The binder covered a largely helical surface of an MmcQ/YjbR family DNA-binding protein from Bacillales, where acidic side chains lay alongside hydrophobic and aromatic ones.

Target sequence: MEDILKEYCKSLLGATYDFQVDWNADRFHVGGKIFAMLSSNQNSQKYITLKCDPVESEELQEVYKGSIIPGYHMNKTHWITVYYESDLSVEFIQKLIGCSYELIFGKLTKRMQNNIRKMGEL

Starting antibody Fv: VH: EVQLVESGGGLVQPGRSLRLSCTTSGFTFNDYFISWFRQAPGKGLEWVGFIRDKKYGGTAEYAAFVKGRFTISRDDSRSIAYLQMTSLKPEDTAVYYCSRRRPGSIYFDYWGQGTLVTVSS VL: DILMTQTPLSLSVTPGQPASISCKSSQSIPPRRALHNLYWYLQKPGQSPQLLIYEISKRYSGVPERFSGSGSGTDFTLKIRRVEAEDVGVYYCMQDYRLRATFGQGTKVEIK

The predicted pose of the binder on its target:
């Protein structure tokens, strides 16, 4: 599962990767801003932290209580943490990644957005 | 092969109780939410309620028309979901279906054949 | 809960002609998000419902290209470009916000 999610993050247009040693976290950026972060908690449970609209974030946490929680290291209103070693399908988690990417991309300057879109045209 | 089989339907008098069973096979029942739907003769489909798997608390939610008369439960050891109906009314006459939904899935991929409940005096 | 209203409730179509079914929700259904989807089901005579469209416009496996879905907000449409004899039955739209499913009344499609 972890490798599938990382490859999906890398496949998104303009995505870049770094590793944060202090957090033991794989981080994925678009336009210099994080859209996904993968790590483990103190109990070795693996998770991905993603940006999400506040209304959908509340719904996801209510519906999938225990597997989707307020985002670690990030604003709790706009970020969720997903424990992906769960009953959640890979397709569903990939949707959440895509939503996070689009939210971050949409906050980039128009110049940055256009530069990234030109990468897809090549 | 994925199967859901509803049973326990029949003719009952108004005010009585009836328990429907949704017997499942061919998948890991414990990983799925189970939903109940109904269809009155010659009428449209209507959602009755659903029950989460126990990883999400095993809690149930119901359509507004239920008004506390129905209870959905699950027995994970037997891979069976139940619909307990009480205070039955003629308006509850319908074919009752169960269906599964994996958490994160947004559609009902397998449905049973249904069991007929007739509420009449 | 969100009410779904379908129009027309009945449709008689000459084979090979187009059909269009409208579905209107009582509340705005959020844009395509991880949880919120609009679905179209077909119930053929004597059968259980079968999924045609999910996520507003995505065809389920094995569904012919002649079926298409569109819409946003409160207004959604199922189109059948060229109706065939096997398309007869009752069509339902469904939404499931917060996993609370509600169906439209159904649209019976018949061949003239």

All structures and changes in binding came from computational prediction, and none was measured at the bench. Residues were numbered sequentially along each chain. Binder residues carry a VH or VL label, and unlabelled ones belong to the target. Each trial was built on and compared with the reference, the best design up to that point.

Trial 1 introduced VL Leu35Ile + Tyr97Ile + Arg98Asn. In CDR-L1, VL Leu35 had touched Glu59 and Leu60 and hydrogen-bonded through its backbone to Glu56. In CDR-L3, VL Tyr97 and VL Arg98 had rested against Glu59, the arginine also pairing with Glu62. Predicted affinity decreased. No reliable pose emerged, though losing a positive charge beside this acidic helix may have contributed.

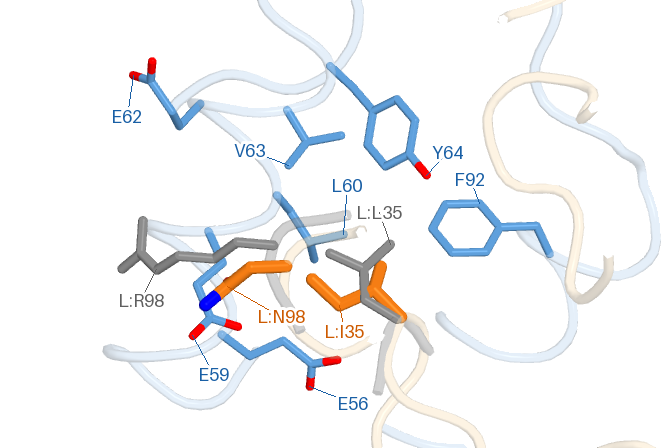
VL Leu35Ile + Arg98Asn near Glu56, Glu59, Leu60 and Glu62, with old side chains gray, new ones orange and target residues blue. Throughout, dashed lines are the polar contacts of just the one model drawn; the text goes by what most predictions agree on, which may be fewer bonds.

Trial 2 made VH Pro103Tyr + Gly104Trp in CDR-H3. The proline had lain against Tyr64 and Asp87, and the glycine backbone had hydrogen-bonded to Tyr64. The pair was predicted to destabilize the complex severely. The binder could not be placed with confidence, perhaps because two large rings did not fit this close approach.

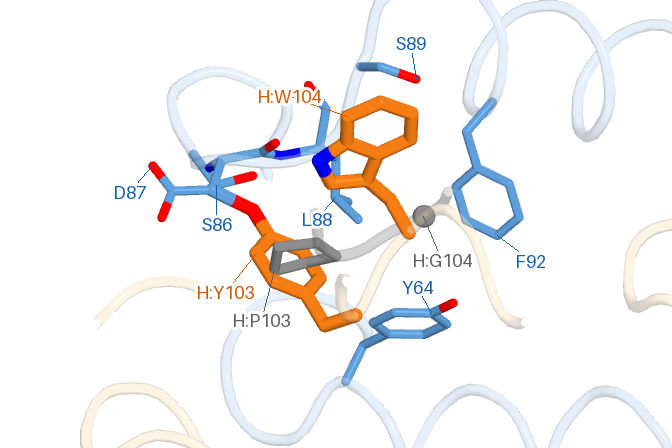
VH Pro103Tyr + Gly104Trp near Tyr64, Asp87 and Phe92.

Trial 3 combined VH Asp31Lys + Pro103Leu. The CDR-H1 aspartate had sat against the like-charged Asp87, which the proline touched along with Tyr64. Predicted affinity fell sharply, and the pose was uncertain. Any benefit from reversing the charge may have been outweighed by losing the proline.

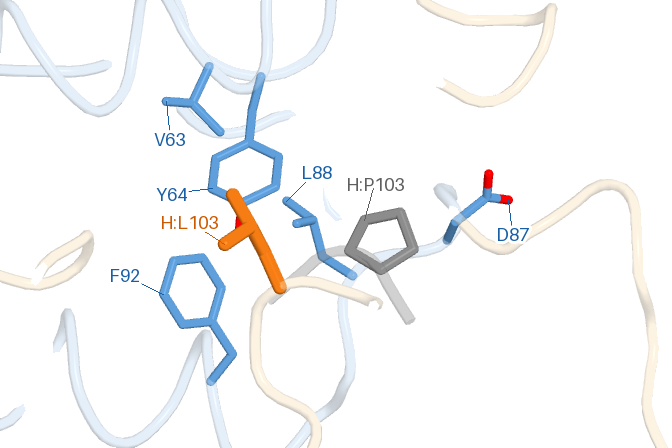
VH Pro103Leu overlaid on the earlier pose, near Tyr64 and Asp87.

Trial 4 tested VH Gly104Leu + VL Leu35Tyr + VL Tyr97Asn, replacing residues that had contacted Tyr64 and the helix bearing Glu56, Glu59 and Leu60. A large drop in predicted affinity followed. With no dependable pose, the cause could not be assigned, although crowding by either enlarged side chain was plausible.

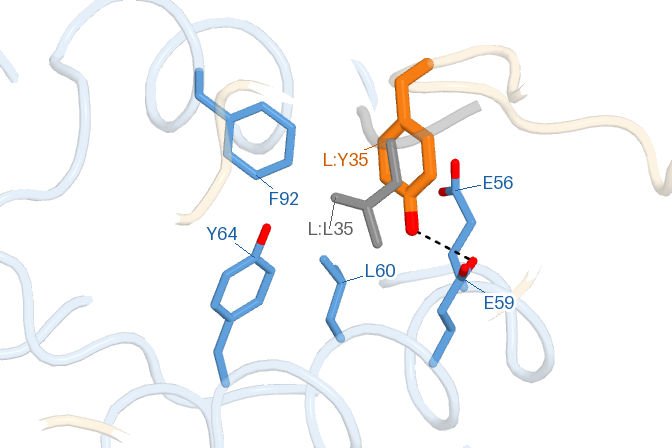
VL Leu35Tyr near Glu56, Leu60 and Phe92.

Trial 5 introduced VH Pro103Ser + VL Leu35Gly + VL Leu99Lys. The original side chains had met Tyr64, Leu60 and Val63, respectively, among other neighbors. These mutations were predicted to destabilize the complex greatly. No trustworthy contacts were available, but removing so much nonpolar surface was a likely cost.

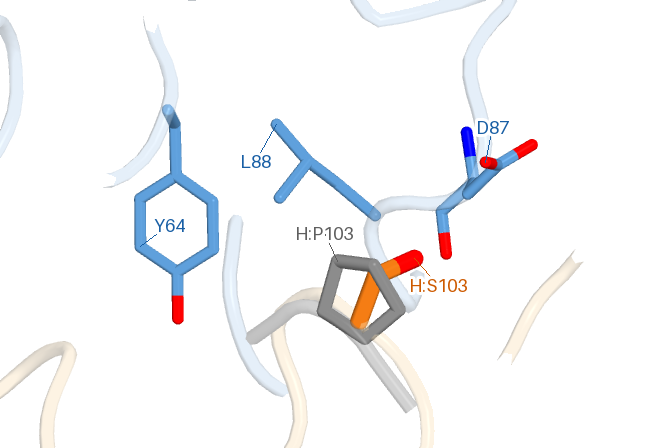
VH Pro103Ser overlaid on the earlier pose, near Tyr64, Asp87 and Leu88.

Trial 6, still from the starting design, made VL Arg32Tyr + Leu35Phe + Tyr97Arg. The CDR-L1 arginine had lacked a steady contact, the leucine had touched Glu56, Glu59 and Leu60, and the tyrosine had touched Glu59. Predicted affinity increased greatly, and this became the reference. VL Tyr32 reached Cys99 and Glu102, and VL Arg97 formed a salt bridge with Glu59. VL Phe35 kept the backbone bond to Glu56 and extended its packing to Val63, Tyr64 and Phe92. Fuller hydrophobic coverage and charge pairing could both have helped, but no mutation was isolated.

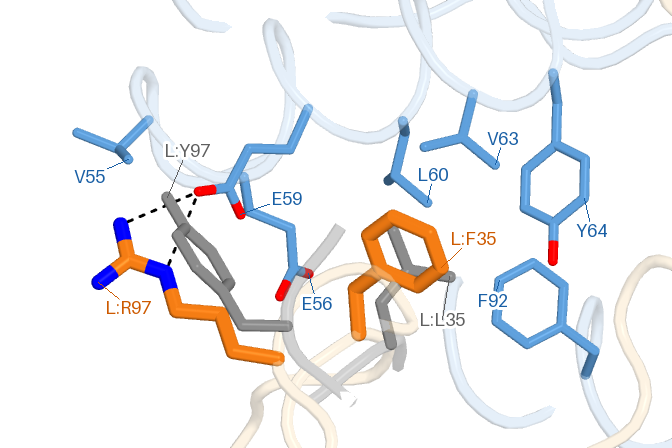
VL Leu35Phe + Tyr97Arg near Glu59, Leu60, Tyr64 and Phe92.

Trial 7 tested VH Ser105Arg, at a CDR-H3 serine that had only grazed Ser89. The mutation was predicted to destabilize the complex. The arginine found no consistent partner, and VH Tyr56 lost hydrogen bonds to Ser67 and Asp87, suggesting that the longer side chain disturbed the fit nearby.

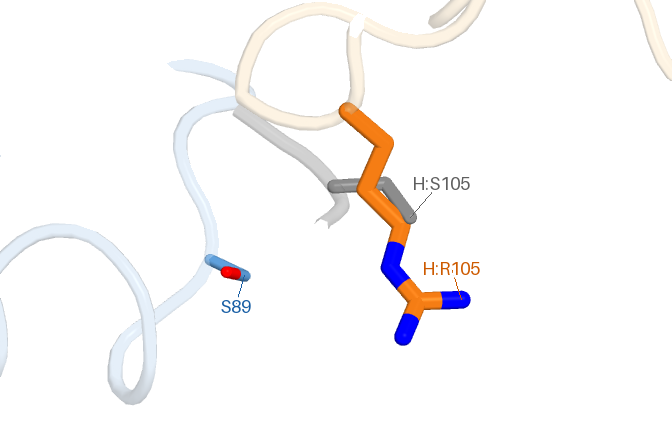
VH Ser105Arg near Ser89.

Trial 8 made VL Arg97Asn, replacing the arginine paired with Glu59. Predicted affinity rose, and the variant became the reference. The asparagine hydrogen-bonded to Glu59, while VL Arg33 gained a salt bridge to it. A smaller polar residue may have let CDR-L1 supply the countercharge instead.

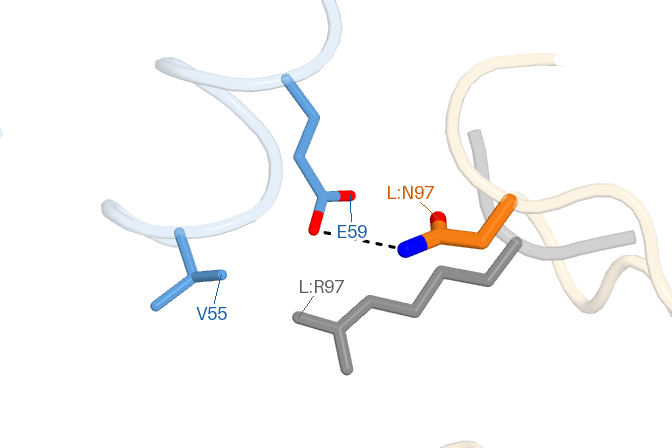
VL Arg97Asn near Val55 and Glu59.

Trial 9 introduced VH Ile106Asn in CDR-H3, where isoleucine had leaned on Glu91 and Lys95. Predicted affinity decreased steeply. The asparagine only brushed Phe92 and Lys95, and VL Phe35 lost contact with Phe92. A polar amide was probably a poor substitute for nonpolar packing along this helix.

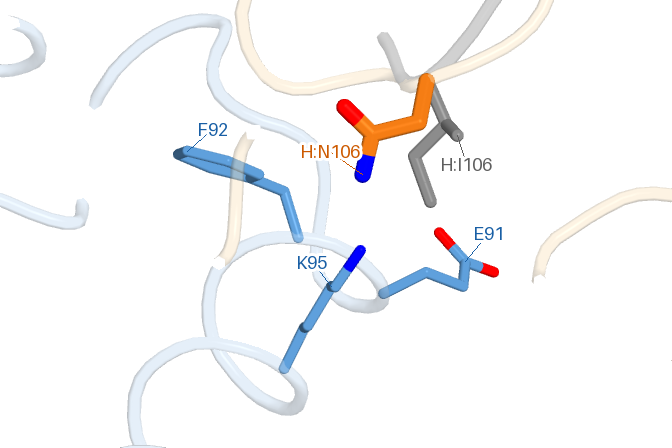
VH Ile106Asn near Glu91, Phe92 and Lys95.

Trial 10 combined VL Asn37Leu + Asn97Arg. The first asparagine, in CDR-L1, had made no lasting target contact, and the second had bonded to Glu59. The pair was predicted to stabilize the complex and was carried forward. VL Arg97 regained its salt bridge, and VH Arg101 gained a hydrogen bond to Tyr64. This reference differed from the trial 6 design only by VL Leu37, which pointed to that residue for the gain. It made no steady contact itself, so its effect was presumably indirect, perhaps through loop shape.

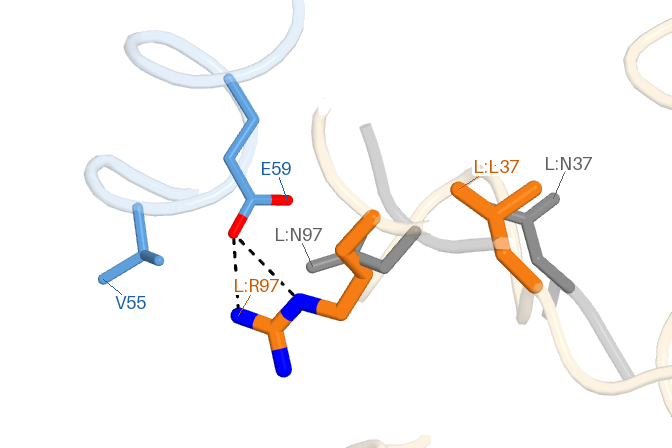
VL Asn37Leu + Asn97Arg, shown with Val55 and Glu59.

Trial 11 tested VH Asp53Glu + VH Lys55Arg + VL Glu55Asp. Both CDR-H2 residues had been near Asp87, and the CDR-L2 glutamate had formed a salt bridge with Lys95. Predicted affinity dropped markedly. VH Glu53 remained near the like-charged Asp87 and VH Arg55 packed against it, but VL Asp55 no longer engaged the target. The shorter acid probably could not reach Lys95, though the VH mutations may have shared the blame.

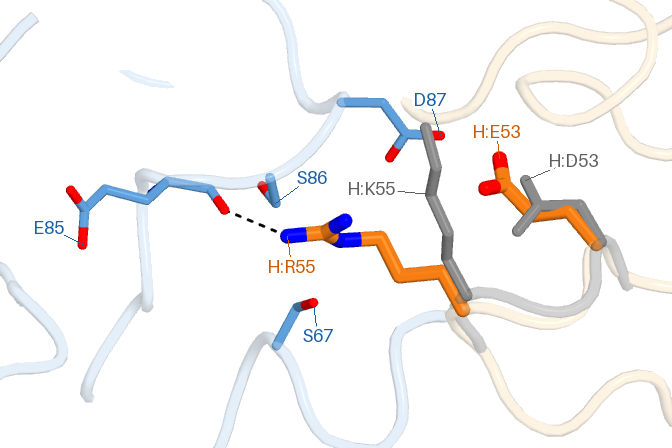
VH Asp53Glu + Lys55Arg near Ser67, Ser86 and Asp87.

Trial 12 made VH Pro103His alone. The proline had packed against Tyr64 and Asp87, with a backbone hydrogen bond to Tyr64. The change was predicted to destabilize the complex strongly and left no reliable pose. Together with the tyrosine, leucine and serine variants, this suggested that proline's compact, rigid ring held CDR-H3 in a suitable shape.

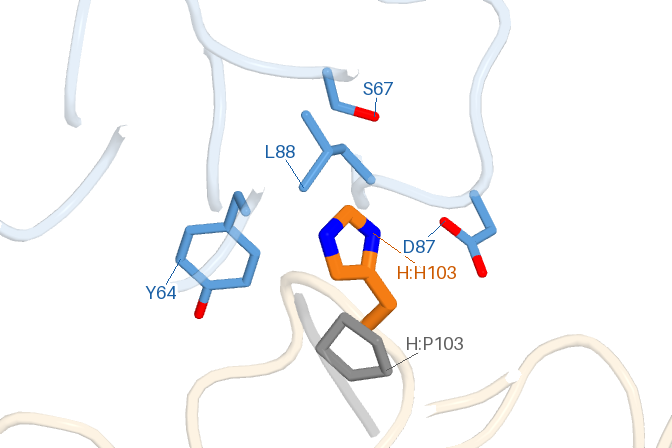
VH Pro103His near Tyr64, Asp87 and Leu88.

Trial 13 introduced VH Phe33Tyr + VL Phe35Leu. The CDR-H1 ring had skimmed Val63, whereas VL Phe35 had nestled against Leu60, Phe92, Lys95 and Leu96. The loss in predicted affinity was large, and the binder's placement was uncertain. Leucine had served in the starting design but may have underfilled this patch, and the added VH hydroxyl could also have interfered.

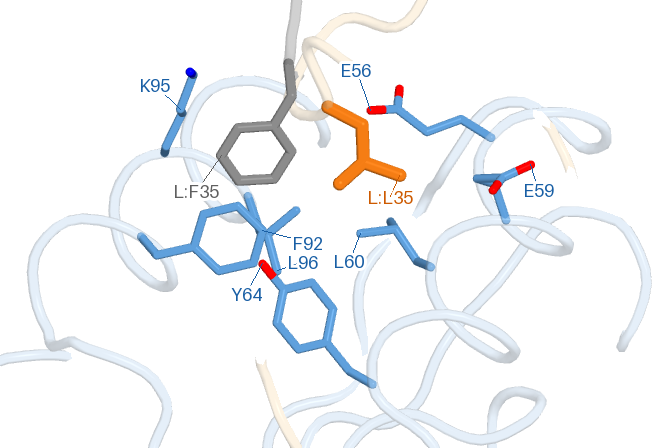
VL Phe35Leu near Leu60, Phe92, Lys95 and Leu96.

Trial 14 combined VH Tyr56Arg + VL Tyr32His. The CDR-H2 tyrosine had covered Tyr64 and Ser67 and hydrogen-bonded to Asp87, while the VL tyrosine had touched Asp53. Predicted affinity decreased greatly. VH Arg56 still met Tyr64, bonded to Ser67 and formed a salt bridge with Asp87, and VL His32 touched Leu103. These reasonable-looking contacts did not explain the loss.

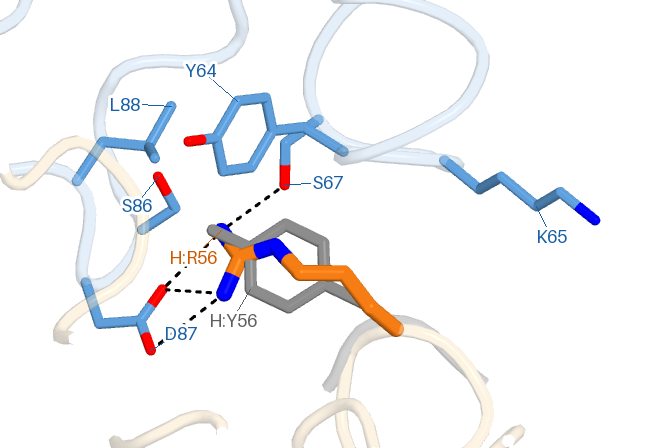
VH Tyr56Arg near Tyr64, Ser67 and Asp87.

Trial 15 tested VH Asp31Leu + VL Leu99Gln. The aspartate had been close to Asp87, and the CDR-L3 leucine had rested on Val63. The mutations were predicted to destabilize the complex. VH Leu31 hardly reached Asp87, VL Gln99 stayed on Val63, and VH Arg101 lost its bond to Tyr64. Setting an amide against valine may have cost more than relieving the repulsion gained.

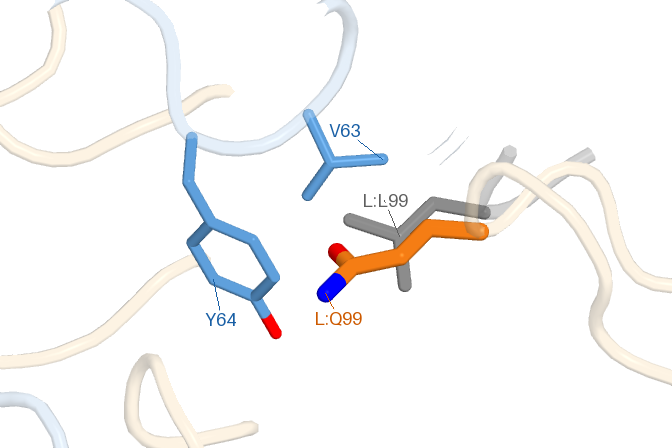
VL Leu99Gln near Val63 and Tyr64.

The best design was that of trial 10, carrying VL Arg32Tyr + Leu35Phe + Asn37Leu + Tyr97Arg with VH unchanged. Its modelled interface was confident, and its predicted affinity was far above that of the start.

Final sequence: VH: EVQLVESGGGLVQPGRSLRLSCTTSGFTFNDYFISWFRQAPGKGLEWVGFIRDKKYGGTAEYAAFVKGRFTISRDDSRSIAYLQMTSLKPEDTAVYYCSRRRPGSIYFDYWGQGTLVTVSS VL: DILMTQTPLSLSVTPGQPASISCKSSQSIPPYRAFHLLYWYLQKPGQSPQLLIYEISKRYSGVPERFSGSGSGTDFTLKIRRVEAEDVGVYYCMQDRRLRATFGQGTKVEIK

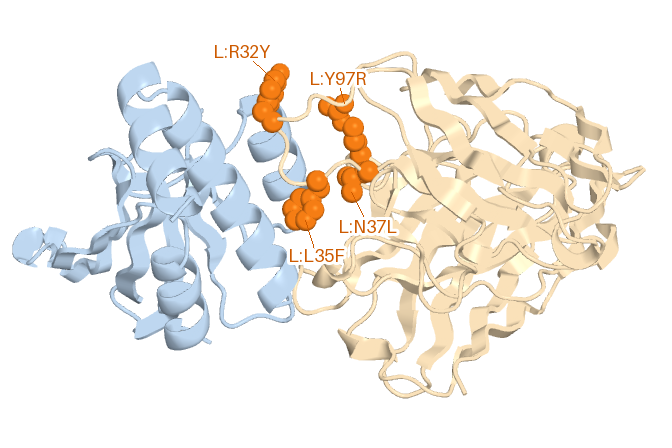
The whole final complex, with the target pale blue, the binder pale orange and side chains that differ from the start as orange spheres.

Overall, the predictions favored nonpolar coverage of Leu60, Val63, Tyr64 and Phe92, bordered by polar partners. Single mutations most clearly supported proline at VH 103 and a hydrophobic side chain at VH 106, while leucine at VL 37 appeared to help indirectly. Combined mutations pointed less firmly to phenylalanine at VL 35, leucine at VL 99 and tyrosines at VH 56 and VL 32. In the favored design, the CDR-L1 backbone bonded to Glu56, VL Arg98 paired with Glu62, and VL Glu55 reached Lys95. Glu59 accepted either arginine or asparagine at VL 97. The predictions argued against adding bulk at VH 103 to 105, making hydrophobic contacts polar, or assuming that an extra positive charge near Asp87 would improve binding.